Mutating an antibody Fv against a PD1-like protein from Oscillospiraceae

The target is a predicted DNA-binding protein with a PD1-like DNA-binding motif, from Oscillospiraceae.

Target sequence: MPAIMNHKIGRLLAIRLGPGEDLLRGILESCQKYDFQNAALLSGIGSLKEVRIFNECLMSTTGEEIVYGYDQEPRAWGGRQGVMELCSVKGTVYTSPNGKSTHDLHVAFSNSAGTVLGGRLAEGSLVNLTAEIVIGELL

Starting Fv, numbered sequentially along each chain: VH: QVQLQQSGAELVKPGASVKISCKASGYTSEFVFFNWVKQRPGKGLEWIGQILLLNGRTNYNGKFKGKATLTADKSSSTAYMQFSSLTSEDSAVYFCARSEPVGPSGMDYWGQGTTLTVSS VL: DIQMTQTTSSLSASLGDRVSISCRASQDVKNALNWYQQKPDGTVKLLIHYASKLQSGVPSRFSGSGFGTDYSLTITNLEQEDIATYFCQQDDDSPLTFGAGTKLEIK

Predicted structure:
Amino acid sequence: MPAIMNHKIGRLLAIRLGPGEDLLRGILESCQKYDFQNAALLSGIGSLKEVRIFNECLMSTTGEEIVYGYDQEPRAWGGRQGVMELCSVKGTVYTSPNGKSTHDLHVAFSNSAGTVLGGRLAEGSLVNLTAEIVIGELL
Amino acid sequence: QVQLQQSGAELVKPGASVKISCKASGYTSEFVFFNWVKQRPGKGLEWIGQILLLNGRTNYNGKFKGKATLTADKSSSTAYMQFSSLTSEDSAVYFCARSEPVGPSGMDYWGQGTTLTVSS
Amino acid sequence: DIQMTQTTSSLSASLGDRVSISCRASQDVKNALNWYQQKPDGTVKLLIHYASKLQSGVPSRFSGSGFGTDYSLTITNLEQEDIATYFCQQDDDSPLTFGAGTKLEIK
């Protein structure tokens, strides 16, 4: 049986993260800055130069993060590796009783070969040029 | 590399007020908690409360609500704890300590402590 | 409030020994358990967060383990600098609470 939570949308927050900023920390910091106790990501796109994720289907026993990074070797495509398209970042952010942010955010991103990958967002995922994110307050 | 510098020892009379400061230096962030912790000889450590530097949001241990007031100055990366109506039970060493507002984390940097003596 | 119990108030060991310090929470703290070292001069340092995650710059001879209500800090190959009092602290619920501490002395 589904668990149902009936929320109203409060304020909307549009943020732009710049080069080298941490995608996860930027989202969480913005939520705390405006006192969004509970939030949903309504839209999130951009470019990343480093992606760190957890994907339990790929790492069934260790729980270690997977890193997709700028320093990957060039391939037959002739291009310089370093930029990935952030196609989506989605999920929820909540404030725990101890005042800390908790989250369940997932990303989908593509590499220079057009492969789309994804997983649960980890700290250390770094913006290349911009990430533009819309956050809705859940009341 | 982050350092927390607390104000010096205080000797005060019962009924007085006192304000203790904690200044962060090094590569600091506004997205941090400053925590305050009391240590009396023969008693353990007690968490007083925390303040988020970014926006001044506070969370108090109920035992200290009404006794301690936490404030912060974002521009100087300084947190303050003010006590009112001091008694001898307030004599202790008071630490400030920083923590991350996200993820599983602890109080990763501590100040040197400030000794408060309430003498009747 | 979550009560944190360190039943051993003091512990004496020799250089090179392996010691473990126990900590029990009054309820499940979901690995939100930290360990601190307070040196005799009063300085405090975080050693372990989230039950088992070693802080940067802390020697690998320190380790944390446990789950649920029962946690421990293990120190191997004891050195003179390890003379200190060790506190556990839960970070699962407000108010944050500490154990009473375990003082480690070197024989």

All structures and binding effects described here are predicted by computation, and none has been measured in the laboratory.

The first round combines heavy-chain Phe33Tyr with light-chain Asp91Thr, and predicted binding is greatly reduced. In the parent, here the starting design, Phe33 rests against target Gly99 and Lys100, while Asp91 hydrogen-bonds to target Asn98 and forms a salt bridge with Lys100. Tyrosine adds a hydroxyl at a packed contact, and threonine removes the charge that pairs with the lysine. The variant cannot be placed reliably on the target, and either mutation could be responsible.

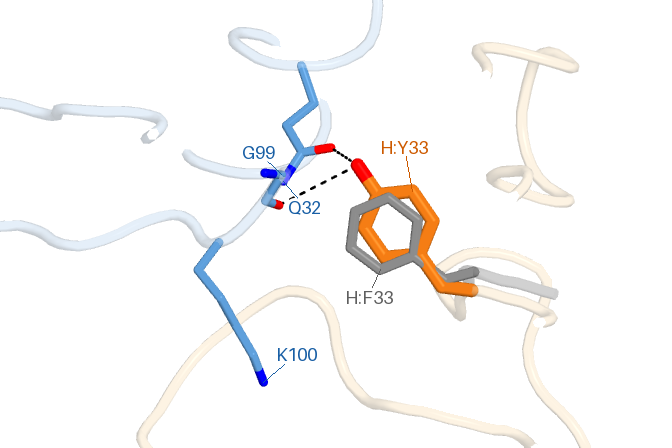
Heavy-chain Phe33Tyr near target Gln32, Gly99 and Lys100, with the old side chain in gray, the new one in orange and target residues in blue. The close-ups each come from a single predicted structure, whose polar contacts are dashed; a bond that most other predictions lack is treated as absent in the text.

Round 2 makes light-chain Asp91Ala/Leu96Lys. By the model, this variant is far less likely to bind, and its position on the target is uncertain. Alanine lacks the carboxylate of Asp91, and a lysine replaces a leucine that only grazes target Asn98. Together they make CDR-L3 more positive, which probably suits the neighborhood of target Lys100 poorly.

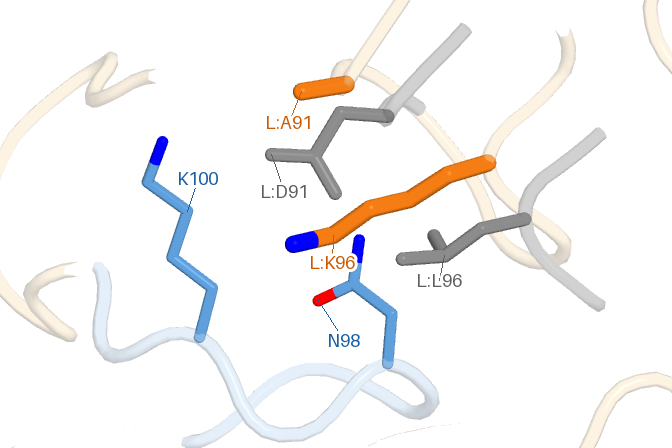
Light-chain Asp91Ala/Leu96Lys with target Asn98 and Lys100.

With light-chain Asp91Ile/Asp92Gly in round 3, predicted binding drops sharply and no dependable complex emerges. Isoleucine offers no polar side-chain group to target Asn98 or Lys100. Asp92 has only a marginal contact with Asn98, but glycine in its place removes another negative charge and may loosen the loop.

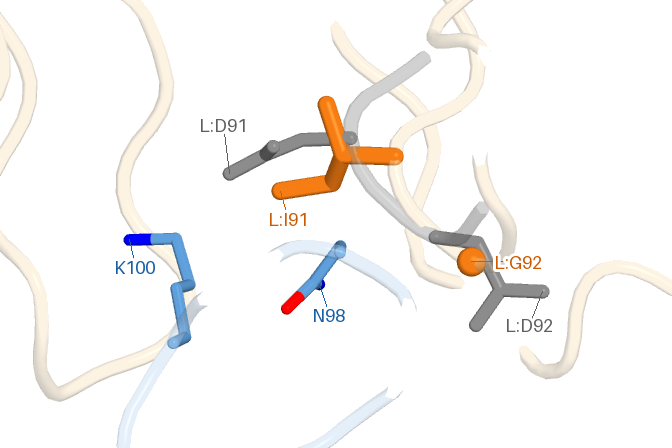
Light-chain Asp91Ile/Asp92Gly beside target Asn98 and Lys100.

Round 4 pairs heavy-chain Leu54Met with light-chain Ser94Gly, and predicted binding is much reduced. Leu54 lies against Lys33 on a target helix, and Ser94 just brushes target Pro97. Both replacements add flexibility, but the old contacts are modest and do not explain why the variant has no clear binding position.

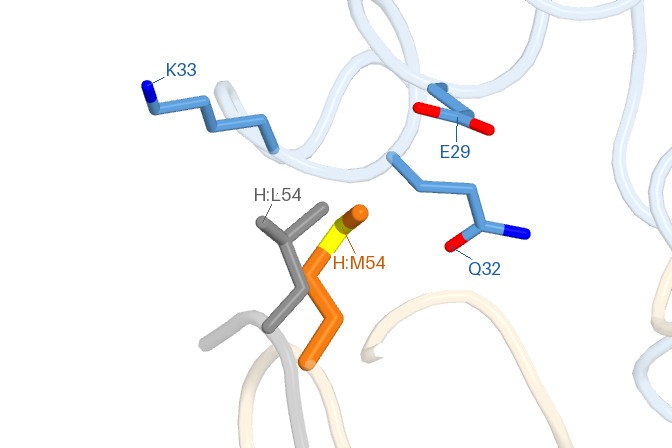
Heavy-chain Leu54Met with target Glu29, Gln32 and Lys33.

In round 5, heavy-chain Arg57Lys/Gly103Leu improves predicted binding. Lys57 keeps the arginine's salt bridge with target Asp35 but gives up its hydrogen bond to Gln32. Gly103 in CDR-H3 hardly meets the target, whereas Leu103 packs against target Lys100 and Thr102 and makes a backbone-to-backbone hydrogen bond with Ser101. Heavy-chain Gln50 and light-chain Ser94 also gain hydrogen bonds to target Asn98. The added surface from leucine is a plausible cause, though neither mutation is tested alone. This variant becomes the parent.

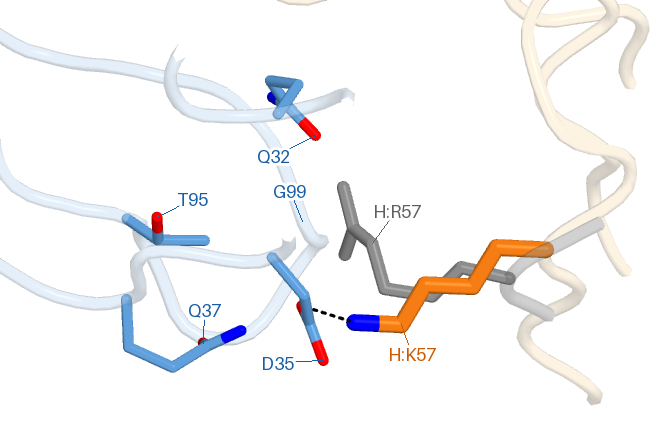
Heavy-chain Arg57Lys with target Gln32, Asp35, Gln37, Thr95 and Gly99.

Round 6 introduces light-chain Asp91Thr/Ser94Leu, which the model finds far less likely to bind and cannot position with confidence. In this parent, both residues hydrogen-bond to target Asn98, and Asp91 also packs and pairs its charge with Lys100. Ser94 bonds through its backbone, so leucine could in principle keep that contact, although its bulk may interfere. Threonine cannot keep the salt bridge.

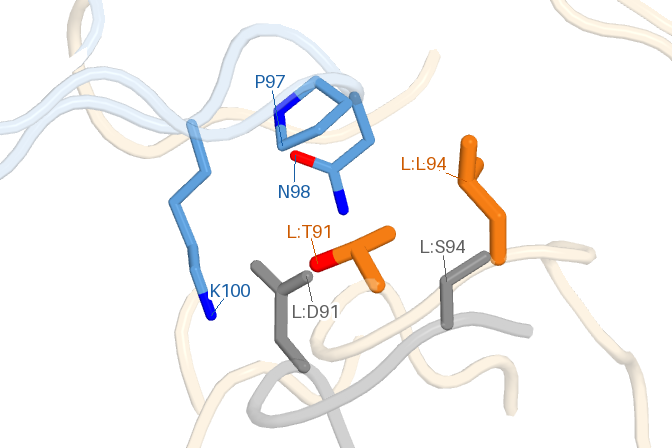
Light-chain Asp91Thr/Ser94Leu near target Pro97, Asn98 and Lys100.

Heavy-chain Leu52Tyr and light-chain Asp91Phe follow in round 7. Predicted binding falls steeply, with no convincing placement. Tyrosine enlarges a residue now only skimming target Gln32, and phenylalanine puts a nonpolar ring among the polar contacts with Asn98 and Lys100. Threonine, alanine, isoleucine and phenylalanine have all fared badly at light-chain 91. Each came with a second mutation, but the pattern suggests that the aspartate matters.

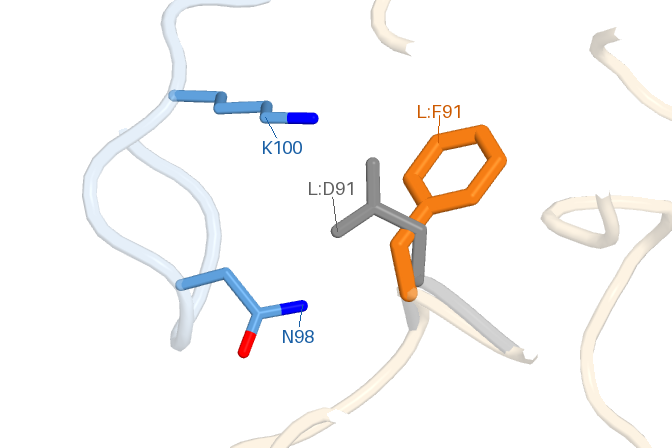
Light-chain Asp91Phe, laid onto the parent's pose, with target Asn98 and Lys100.

Round 8 tests heavy-chain Val102Gly/Leu103Phe, and predicted binding is greatly reduced. Glycine removes the side chain that packs against target Leu28, while phenylalanine brings a larger, stiffer group to the leucine's place beside target Lys100 and Thr102. A gap next to a crowded spot could unseat CDR-H3, but the modelled complex is too uncertain to show this.

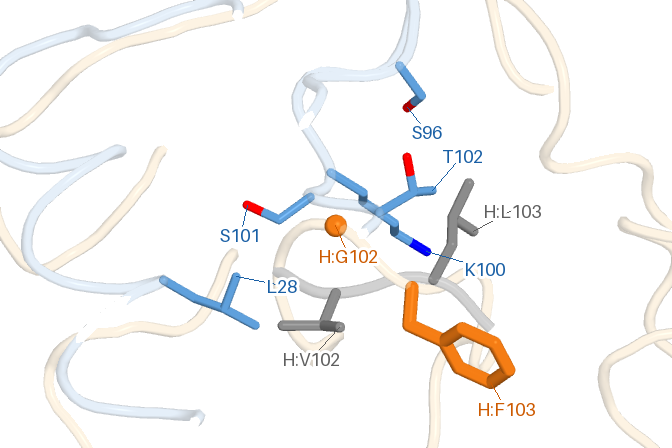
Heavy-chain Val102Gly/Leu103Phe, laid onto the parent's pose, with target Leu28, Ser96, Lys100, Ser101 and Thr102.

Heavy-chain Pro101Tyr/Ser105Trp, in round 9, is far less likely to bind by the model. The parent's Pro101 backbone hydrogen-bonds to target Gln32 and Ser101, and its Ser105 hydrogen-bonds to target Lys100. Such bonds require a close approach, which two large aromatic rings may prevent. No trustworthy arrangement is found for the variant.

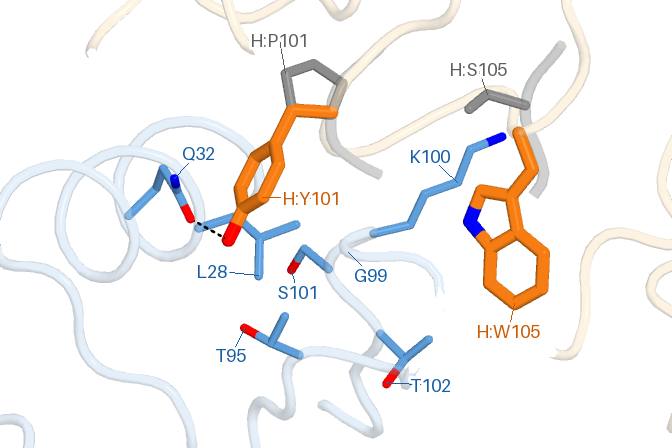
Heavy-chain Pro101Tyr/Ser105Trp with target Leu28, Gln32, Thr95, Gly99, Lys100, Ser101 and Thr102.

Round 10 combines heavy-chain Val102Glu with light-chain Leu96Pro. Predicted binding is much reduced, and the docking is again unresolved. Glutamate puts a charge where valine meets the hydrophobic target Leu28, which is usually costly if the charge is buried. Proline replaces a leucine now packed against target Asn98 and may also distort CDR-L3.

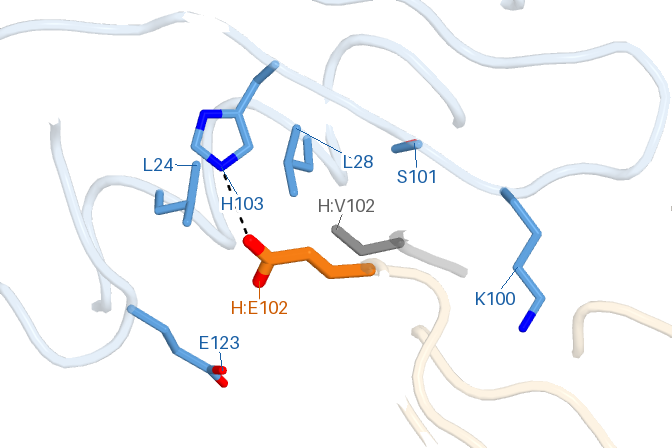
Heavy-chain Val102Glu with target Leu24, Leu28, Lys100, Ser101, His103 and Glu123.

In round 11, heavy-chain Leu52Asn with light-chain Ala32Asp improves predicted binding. Asn52, like the leucine, makes only slight contact with target Gln32. The clearer change is in CDR-L1, where alanine has no lasting contact and Asp32 forms a salt bridge with target Lys100. This added charge pair may account for the gain, but the whole Fv also shifts. Heavy-chain Phe31 trades target Leu28 for Lys33, and heavy-chain Leu54 and Pro101 settle against Gln32. Heavy-chain Leu103 stops packing on Lys100, and Gln50 loses its bond to Asn98. Both mutations pass into the new parent.

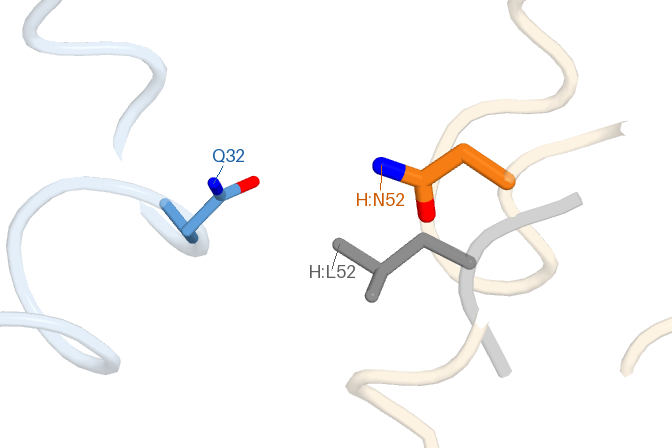
Heavy-chain Leu52Asn beside target Gln32.

Round 12 makes heavy-chain Pro101Glu/Val102Pro, and predicted binding declines sharply, leaving no reliable model of the complex. Pro101 in the parent packs against target Gln32 and bonds to the backbone of target Ser101, while Val102 now covers Leu28, Glu29 and Gln32. Moving the proline along by one position may reshape the loop, and the new glutamate may be repelled by target Glu29.

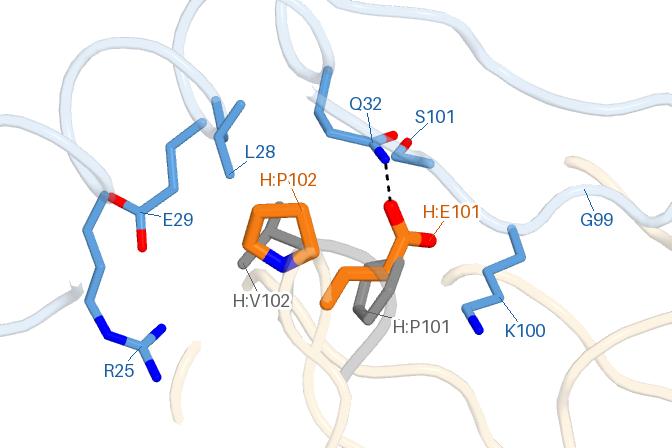
Heavy-chain Pro101Glu/Val102Pro with target Arg25, Leu28, Glu29, Gln32, Gly99, Lys100 and Ser101.

Heavy-chain Pro101Ser and light-chain Asn31Lys, in round 13, give a variant that is more likely to bind by the model. Serine gives up the proline's contacts but hydrogen-bonds to target Gln32 through both backbone and side chain. Light-chain 31 has no persistent target contact before or after, so serine is the likelier contributor, although it is not isolated. Elsewhere, heavy-chain Asn52 and Asn59 gain hydrogen bonds to target Gln32 and Asn98, respectively, and the light-chain Asp92 backbone bonds to Lys100. Light-chain Asp91 loses its packing and salt bridge with Lys100, so that charge pair appears dispensable in this arrangement. The variant becomes the parent.

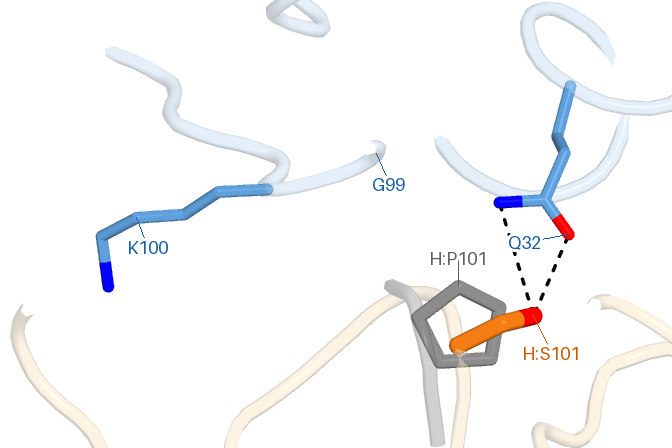
Heavy-chain Pro101Ser with target Gln32, Gly99 and Lys100.

Round 14 introduces heavy-chain Leu54Val/Val102Ala, which reduces predicted binding. Val54 still packs against target Gln32 and Lys33, but Ala102 scarcely reaches Leu28, Glu29 and Gln32, all of which the valine covers. The salt bridge from light-chain Asp32 to target Lys100 also disappears. Thinner packing on the helix is a reasonable explanation, consistent with the poor result for glycine at 102.

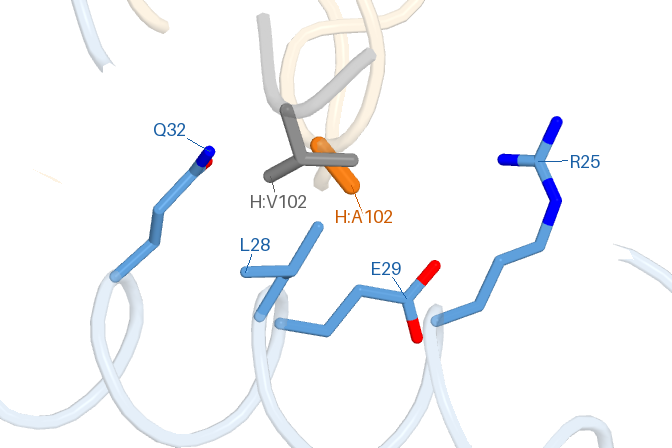
Heavy-chain Val102Ala with target Arg25, Leu28, Glu29 and Gln32.

With heavy-chain Phe33Met/Leu103Pro in round 15, predicted binding is greatly reduced. Heavy-chain 33 only grazes target Gly99 in either form. Leu103 now lies against target Arg25, Leu28 and Glu123, and proline keeps the two charged neighbors but loses Leu28. Heavy-chain Ser101 also loses its backbone bond to Gln32, and light-chain Asp92 its bond to Lys100. New contacts, including a backbone bond from heavy-chain Val102 to target Arg25, apparently do not compensate.

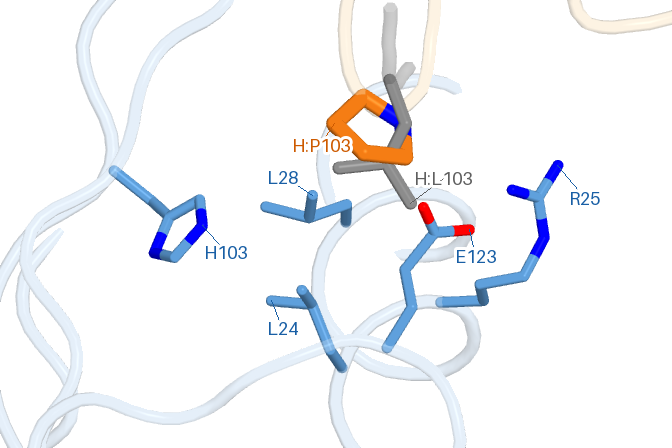
Heavy-chain Leu103Pro with target Leu24, Arg25, Leu28, His103 and Glu123.

Round 16 tests heavy-chain Leu54Val/Leu103Arg, and the model finds it far less likely to bind. Val54 again keeps the leucine's partners. Arg103 leaves the Arg25, Leu28 and Glu123 patch for target Lys100, Thr102 and the Ser101 backbone, much where leucine sat in round 5. Despite some new contacts elsewhere, heavy-chain Asn59 loses target Asn98 and light-chain Asp32 loses its salt bridge. A positive charge may fit poorly near target Arg25 and Lys100, but Leu54Val could share the blame, since that salt bridge also vanishes in round 14.

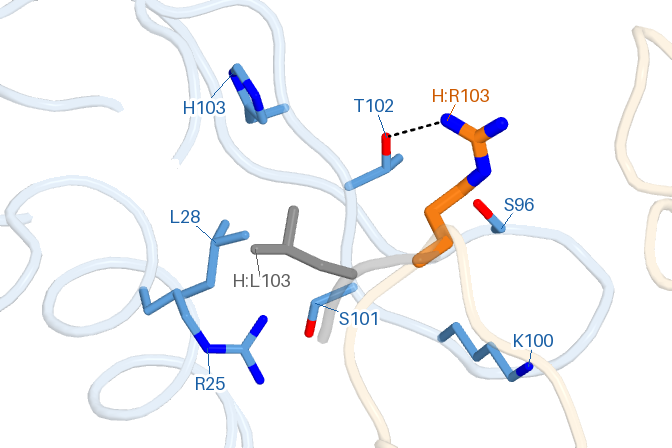
Heavy-chain Leu103Arg with target Arg25, Leu28, Ser96, Lys100, Ser101, Thr102 and His103.

The best design is the round 13 variant, carrying heavy-chain Leu52Asn/Arg57Lys/Pro101Ser/Gly103Leu and light-chain Asn31Lys/Ala32Asp. Its predicted binding is greatly improved over the starting design, and its interface is modelled with confidence.

Final sequence: VH: QVQLQQSGAELVKPGASVKISCKASGYTSEFVFFNWVKQRPGKGLEWIGQINLLNGKTNYNGKFKGKATLTADKSSSTAYMQFSSLTSEDSAVYFCARSESVLPSGMDYWGQGTTLTVSS VL: DIQMTQTTSSLSASLGDRVSISCRASQDVKKDLNWYQQKPDGTVKLLIHYASKLQSGVPSRFSGSGFGTDYSLTITNLEQEDIATYFCQQDDDSPLTFGAGTKLEIK

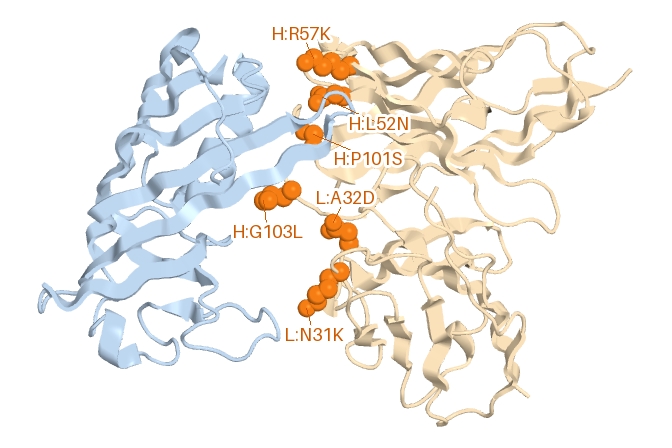
The final complex, with the target in pale blue, the binder in pale orange and side chains that differ from the start as orange spheres.

On the target helix, the predictions favor hydrophobic cover combined with small polar groups. Heavy-chain Val102 and Leu103 pack around target Leu28, and heavy-chain Phe31 and Leu54 lie over Gln32 and Lys33. Heavy-chain Asn52 and Ser101 supply hydrogen bonds to target Gln32, while Asn59 bonds to the backbone of Asn98 in a separate loop.

The predictions also favor opposite charges at the target's charged residues: heavy-chain Glu100 for Arg25, heavy-chain Lys57 for Asp35, and light-chain Asp32 for Lys100. Light-chain Asp91 and Asp92 hold that lysine through their backbones, and keeping both aspartates is the cautious choice, although Asp91 is replaced only in earlier parents.

Because every round changes two residues, the warnings are inferences. The predictions argue against stripping negative charge from CDR-L3, placing bulky aromatics at heavy-chain 101, 103 or 105, shrinking heavy-chain Val102, and putting a charge or a proline at heavy-chain 102 or 103.